User: The target is ferrous iron transport protein A from Eubacteriales: MPCGYVFCPVIYINEKEKDFMCLETFDLSHLPIGCRGTIVAINASGMEKNRFIDLGLAPSQSIKSLFRSPAKNPTAYEVMGAVFALRSEDAEKIIVRSESQS

The starting nanobody, numbered sequentially along its chain, is: QVQLVESGGGLVQAGGSLRLSCAVSGRTDSIAAVGWFRQAPGKEREFVAGIWRGFEEGYVADSAKGRFTISRDNAKNSVYLQMDSLKPEDTALYYCAAKDDGFIIRIRPVDEYDYWGQGTQVTVSS

In silico complex, binder last:
Amino acid sequence: MPCGYVFCPVIYINEKEKDFMCLETFDLSHLPIGCRGTIVAINASGMEKNRFIDLGLAPSQSIKSLFRSPAKNPTAYEVMGAVFALRSEDAEKIIVRSESQS
Amino acid sequence: QVQLVESGGGLVQAGGSLRLSCAVSGRTDSIAAVGWFRQAPGKEREFVAGIWRGFEEGYVADSAKGRFTISRDNAKNSVYLQMDSLKPEDTALYYCAAKDDGFIIRIRPVDEYDYWGQGTQVTVSS
Repeated sequence: MPCGYVFCPVIYINEKEKDFMCLETFDLSHLPIGCRGTIVAINASGMEKNRFIDLGLAPSQSIKSLFRSPAKNPTAYEVMGAVFALRSEDAEKIIVRSESQS
Repeated sequence: QVQLVESGGGLVQAGGSLRLSCAVSGRTDSIAAVGWFRQAPGKEREFVAGIWRGFEEGYVADSAKGRFTISRDNAKNSVYLQMDSLKPEDTALYYCAAKDDGFIIRIRPVDEYDYWGQGTQVTVSS
């Protein structure tokens, strides 16, 4: 799938009925490998938020998913030249919008 | 409590290959990342490649992308740097370094790493 797609998770209305809710924004753990996302929000507070900001994880910044461990957790990311690994639990706190293919 | 021993350095012609090994011993279960660094005479120590615990792939510096590959063998507690298409500019003392576990592990900065080996010399002649 090319970069810039929307994320469309399945939701259940009831046991017999399901639907898709396509999202323009989604948490970082759903950003496909090789794609960039623009950070729109950081759902953390206090010291944890400060540690994310020190990495360059701030609204309007571009972050790239590089590759995943075999267990698909953690994932390696790049922002502003910093390269680091995040576990899914931490990546879920960072909300992004997919960037169009450049 | 953690010891690193590099091996595999030597003299090689430009265009040749070497494989460096880093044997990690001691309390290895706390090691979150292993990195390779190099220092040429008169230059600062620079990042070459690194690999986090749990990954099969590592990250390679731009100057070595496509030429160097980092890998690990968990059964031997060893990390390897395969260096292909060597250039005279690759001549340096190569160090292995290890980082204790932490919340978020950056792979590039030299000051992130807690343990260092003594280094193995790589010399690439033209």

Advisor: All structures and binding changes here are a computer model's judgments of predicted interfaces, not measurements.

User: What does p.Ile107Leu do? This CDR3 isoleucine rests against the target's Val83, and their backbones share a hydrogen bond.

Advisor: The design is predicted to bind far worse, so Ile107 stays. The model finds no reliable placement for the nanobody. Isoleucine branches close to the backbone and favors an extended chain, so it may support the pairing with the target's strand better than leucine does.

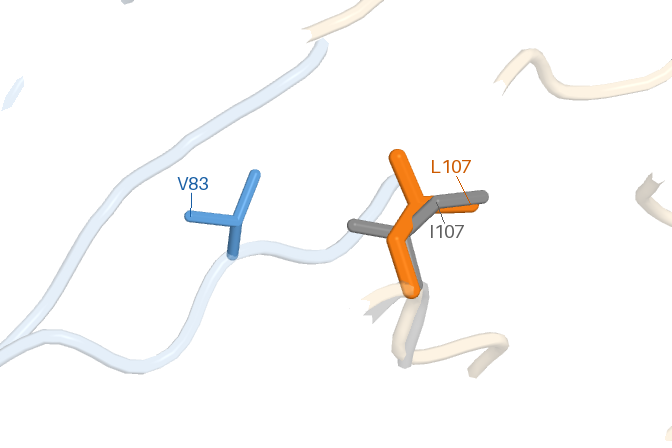
Close-up of p.Ile107Leu beside the target's Val83, with the old side chain gray, the new one orange and target residues blue. In every panel, a dashed line is a polar contact in that particular model; the text goes by what most predictions agree on, which may be fewer bonds.

User: In CDR2, Tyr59 lies against the target's Leu66 and Val83. How does p.Tyr59Ile fare?

Advisor: Predicted binding is far worse, and the mutation is dropped. No dependable bound structure emerges. The starting design may rely on the ring's reach, though without a structure that is a guess.

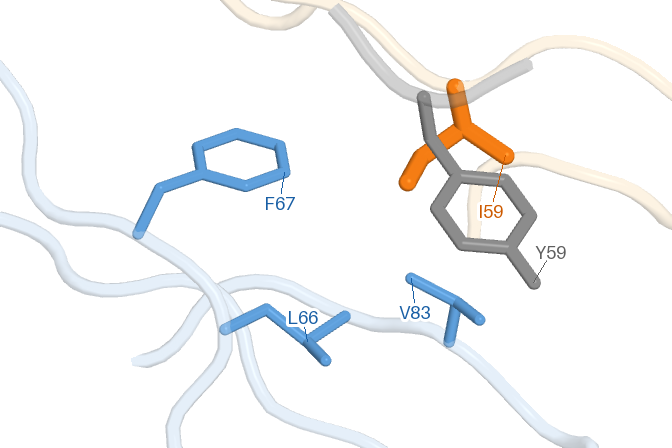
The p.Tyr59Ile mutation with the target's Leu66, Phe67 and Val83.

User: And p.Glu56Met, where the CDR2 glutamate touches the target's Pro70?

Advisor: It is predicted to bind about as well, and Glu56 remains. Methionine touches the same proline, which suggests that the contact needs no negative charge.

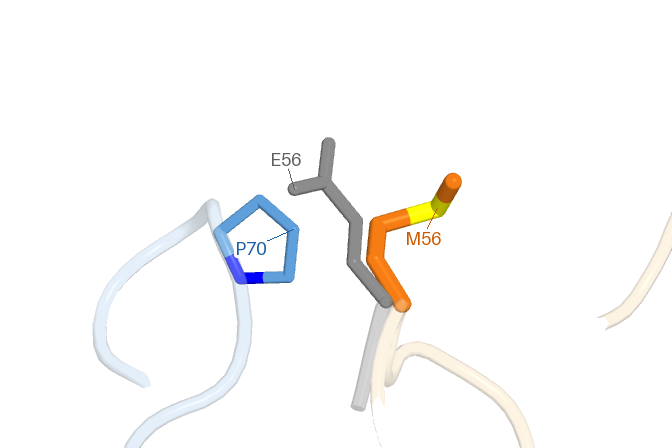
The p.Glu56Met mutation next to the target's Pro70.

User: What about p.Trp52Phe with p.Glu57Gly, both in CDR2? Trp52 covers the target's Phe67, Ala76, Val83, Phe84 and Ala85, while Glu57 meets Phe67.

Advisor: Together they are predicted to bind far worse, and neither is kept. The model cannot settle on a bound arrangement. A smaller ring could leave the hydrophobic patch underfilled, and glycine could loosen the loop, but this design cannot separate those effects.

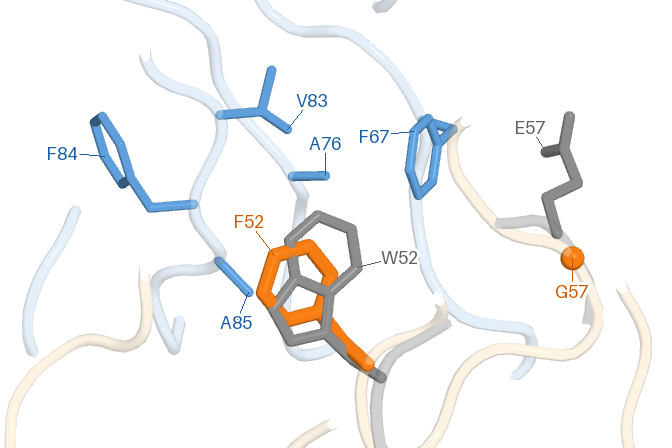
The p.Trp52Phe and p.Glu57Gly mutations with the target's Phe67, Ala76, Val83, Phe84 and Ala85.

User: Gly58 in CDR2 only grazes the target's Phe67. What happens with p.Gly58Ala?

Advisor: Predicted binding is essentially unchanged, so the glycine stays. Alanine also just brushes Phe67, and its methyl group apparently fits without adding useful contact.

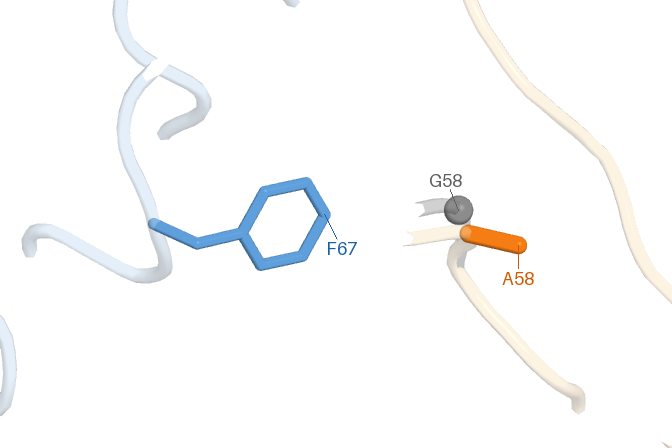
The p.Gly58Ala mutation near the target's Phe67.

User: Arg106 in CDR3 leans on Leu55 in a target helix. What comes of p.Arg106Pro?

Advisor: This one is predicted to bind better and becomes the working design. Proline keeps the Leu55 contact. Elsewhere, the nanobody's Gly102 gains a backbone hydrogen bond to the target's Arg87, and its Phe103 reaches the target's Glu48, although its Lys99 now sits near the like-charged target Arg51. Proline restricts the backbone, so it may hold CDR3 in a shape that suits this surface.

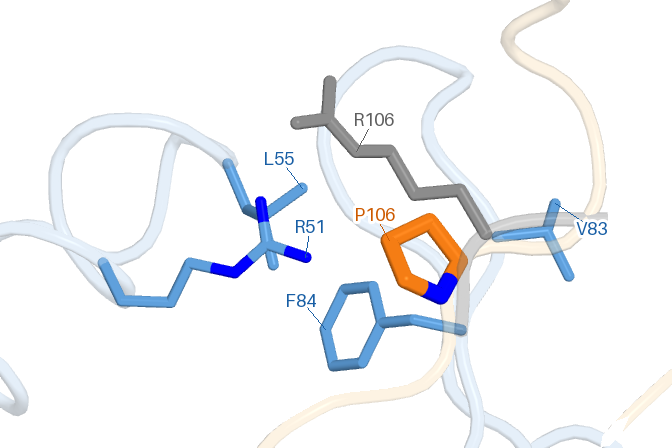
The p.Arg106Pro mutation with the target's Arg51, Leu55, Val83 and Phe84.

User: How about p.Glu57Gln with p.Arg108Lys? Glu57 touches the target's Phe67. Arg108, in CDR3, hydrogen-bonds to the backbone of the target's Gly81 and now also contacts Val83.

Advisor: The pair is predicted to bind better, and both join Pro106 in the working design. Gln57 and Lys108 make the same contacts as the residues they replace, so the contacts do not explain the gain. Neither mutation can be credited alone.

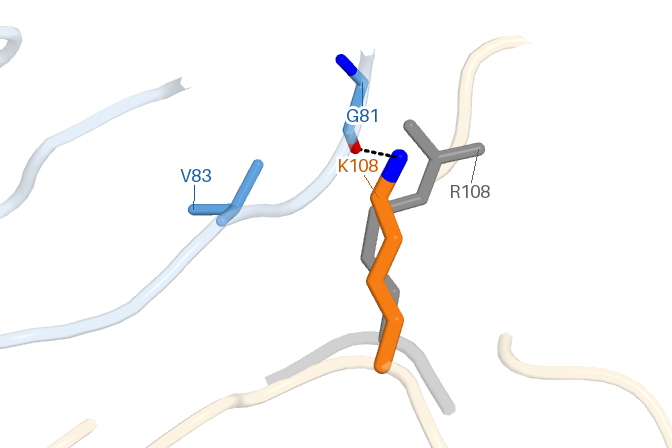
The p.Arg108Lys mutation with the target's Gly81 and Val83.

User: The CDR2 residue Phe55 spreads across the target's Phe67, Arg68, Ser69, Pro74, Thr75 and Ala85. What does p.Phe55Met change?

Advisor: There is no clear difference in predicted binding, and Phe55 is retained. Methionine gives up Arg68 and Ala85, picks up Ala76 and holds the rest. A flexible hydrophobic chain seems able to fill this site about as well as a ring.

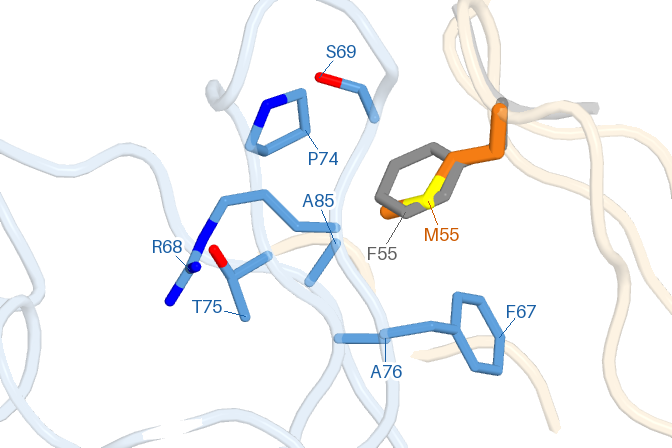
The p.Phe55Met mutation among the target's Phe67, Arg68, Ser69, Pro74, Thr75, Ala76 and Ala85.

User: Take p.Gly54Asp with p.Asp101Ser. Gly54 in CDR2 skims the target's Ser69 and Pro70, and Asp101 in CDR3 forms a salt bridge with the target's Arg87.

Advisor: The design is predicted to bind about the same, so neither is adopted. Asp54 meets the target's Pro74, and the nanobody's Phe55 reaches the target's Ala76. Ser101 has no lasting contact, and Arg87 loses both the salt bridge and the hydrogen bond from the nanobody's Gly102. The CDR2 gains may offset those losses, or the bonds may contribute little.

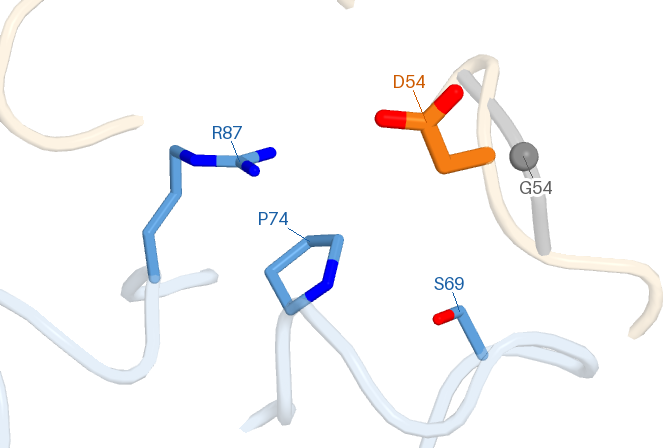
The p.Gly54Asp mutation, shown with the target's Ser69, Pro74 and Arg87.

User: Ile105 in CDR3 pairs backbone to backbone with the target's Ala85. What is the effect of p.Ile105Val?

Advisor: Predicted binding holds level, and Ile105 stays. Valine preserves the hydrogen bond. Both residues branch near the backbone and suit an extended chain, which probably matters more here than side-chain length.

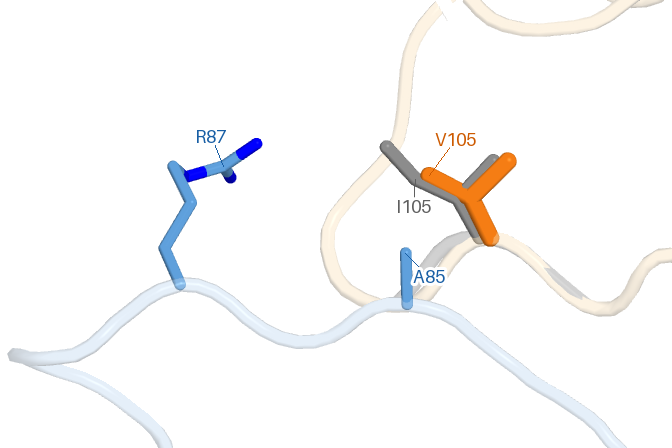
The p.Ile105Val mutation with the target's Ala85 and Arg87.

User: What about p.Trp52Lys alone? The tryptophan still sits on the target's Phe67, Ala76, Val83, Phe84 and Ala85.

Advisor: It is predicted to bind far worse, leaving Trp52 in place. No trustworthy complex is found. Lysine offers a narrow, charged chain to a broad nonpolar patch, so the likely problem is lost packing plus the cost of burying a charge. This time the loss traces to position 52 itself.

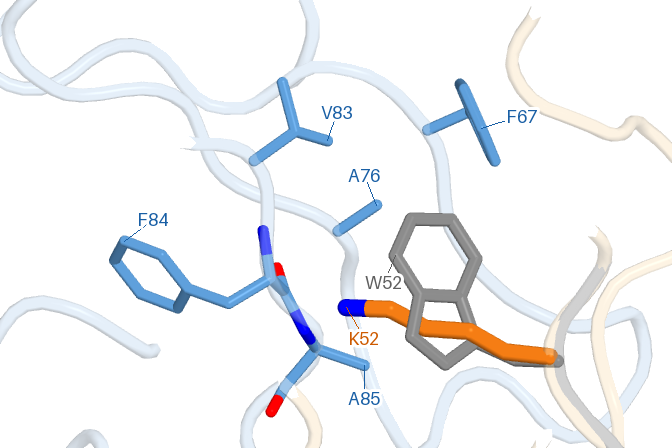
The p.Trp52Lys variant laid onto the earlier design's pose, with the target's Phe67, Ala76, Val83, Phe84 and Ala85.

User: And p.Gly54Leu, at the glycine that lightly touches the target's Ser69 and Pro70?

Advisor: Binding is predicted to be much the same, and Gly54 remains. Leucine contacts the target's Pro74. The nanobody's Phe55 again gains the target's Ala76, while its Lys108 slips off the target's Val83. With aspartate also accommodated, this looks like a permissive edge of the interface.

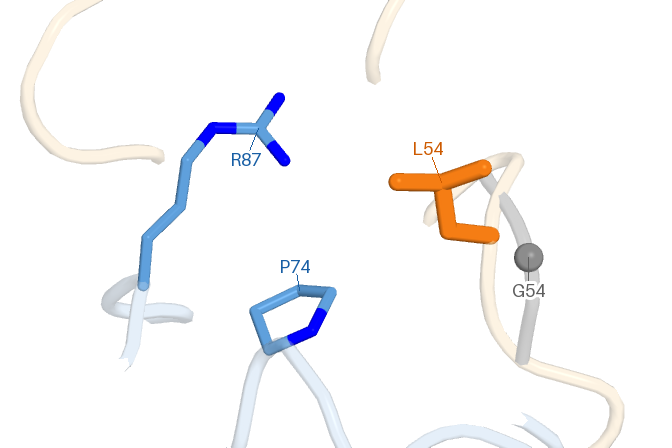
The p.Gly54Leu mutation, shown with the target's Pro74 and Arg87.

User: In the working design, Pro106 touches the target's Arg51 and Leu55. How does p.Pro106Met do?

Advisor: With methionine it is predicted to bind worse, so proline is kept. Met106 touches only Leu55, and the target's Arg87 loses its salt bridge with the nanobody's Asp101 and its hydrogen bond with Gly102. Arginine and methionine both reach Leu55 yet trail proline, which points to loop shape as the likely advantage.

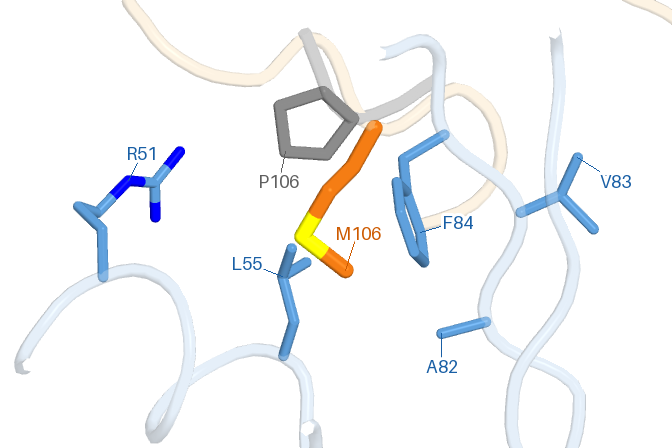
The p.Pro106Met mutation with the target's Arg51, Leu55, Ala82, Val83 and Phe84.

User: Gly102 in CDR3 hydrogen-bonds through its backbone to the target's Arg87. What follows from p.Gly102Asp?

Advisor: Better binding is predicted, and Asp102 enters the working design. It keeps the backbone bond and adds a salt bridge to the target's Arg51, although the nanobody's Lys108 loses touch with the target's Val83. The new charge pair is the likely benefit, and it may also ease repulsion between Arg51 and the nanobody's Lys99.

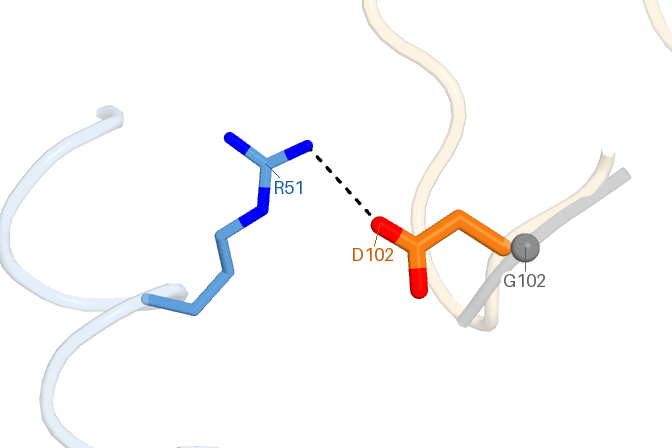
The p.Gly102Asp mutation beside the target's Arg51.

User: Ile104 in CDR3 nestles among the target's Arg51, Phe52, Leu55, Phe84 and Leu86. What does p.Ile104Phe do?

Advisor: The design is predicted to bind worse, and Ile104 stays. Phenylalanine touches the same residues, so the contacts alone do not explain the drop. Its larger, flat ring may fit this pocket between helix and strand less comfortably.

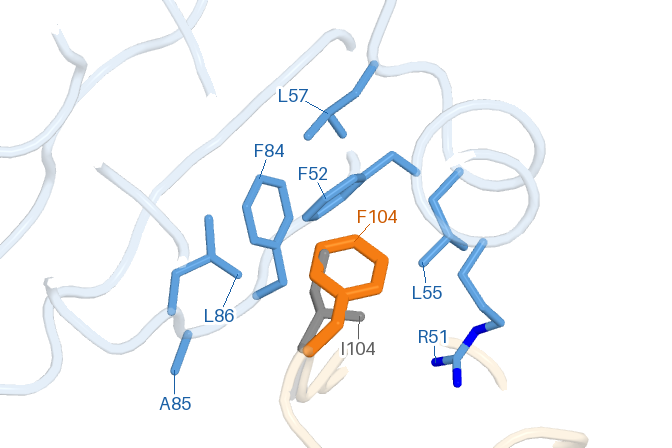
The p.Ile104Phe mutation among the target's Arg51, Phe52, Leu55, Leu57, Phe84, Ala85 and Leu86.

User: What does p.Tyr59Ile do in the current working design, where Tyr59 still contacts the target's Leu66 and Val83?

Advisor: Here it is predicted to bind about equally well, and Tyr59 is retained. Isoleucine keeps Val83 and trades Leu66 for Phe67. The same mutation was predicted to be very damaging in the starting design, so the ring's importance seems to depend on context. The mutations adopted since may secure the complex enough to tolerate its loss.

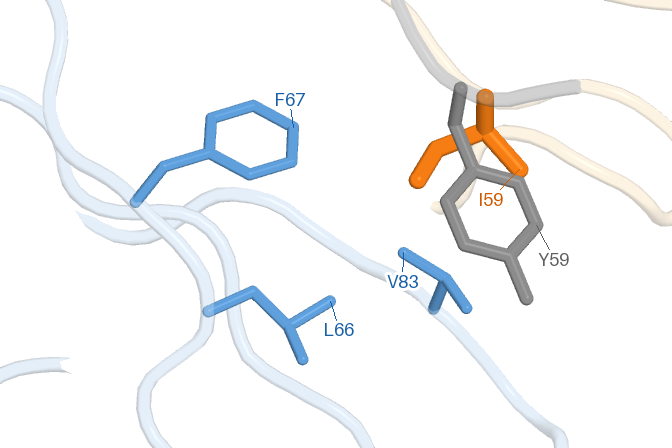
The p.Tyr59Ile mutation in the working design, with the target's Leu66, Phe67 and Val83.

User: Which design is best overall, and what does this target want from a binder?

Advisor: The best carries p.Glu57Gln, p.Gly102Asp, p.Arg106Pro and p.Arg108Lys. It is predicted to bind far better than the start, with a confidently modelled interface.

Its sequence is: QVQLVESGGGLVQAGGSLRLSCAVSGRTDSIAAVGWFRQAPGKEREFVAGIWRGFEQGYVADSAKGRFTISRDNAKNSVYLQMDSLKPEDTALYYCAAKDDDFIIPIKPVDEYDYWGQGTQVTVSS

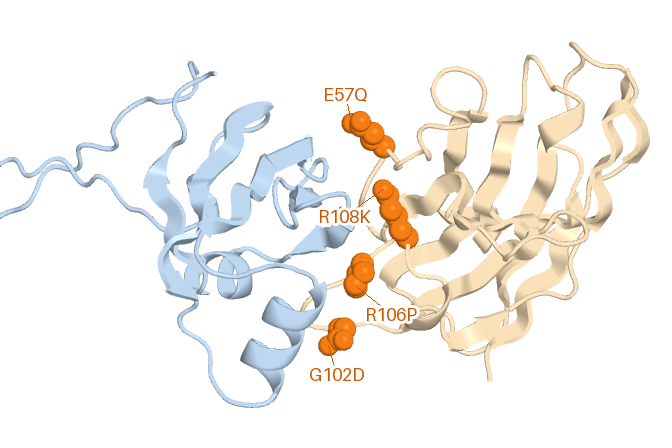
The whole final complex, with the target pale blue, the nanobody pale orange and side chains that differ from the start as orange spheres.

The predictions favor hydrophobic side chains of the right shape: the nanobody's Trp52 on the target's patch around Phe67 and Val83, and its Ile104 in the pocket lined by the target's Phe52, Leu55, Phe84 and Leu86. They also favor a CDR3 that pairs its backbone with the target's Ala85 and Val83, using isoleucine or valine at 105 and isoleucine at 107, with proline between them.

Around that core, they favor aspartate at nanobody position 102, facing the target's Arg51, and Gln57 with Lys108 as a pair. Nanobody position 55 accepts phenylalanine or methionine, and tyrosine is the safer choice at 59. Positions 54, 56 and 58 tolerate the substitutions tried without gaining from them.

In the nanobody, the predictions argue against lysine at 52, phenylalanine at 52 combined with glycine at 57, a bulky ring at 104, a long flexible side chain at 106, and even the seemingly mild switch to leucine at 107.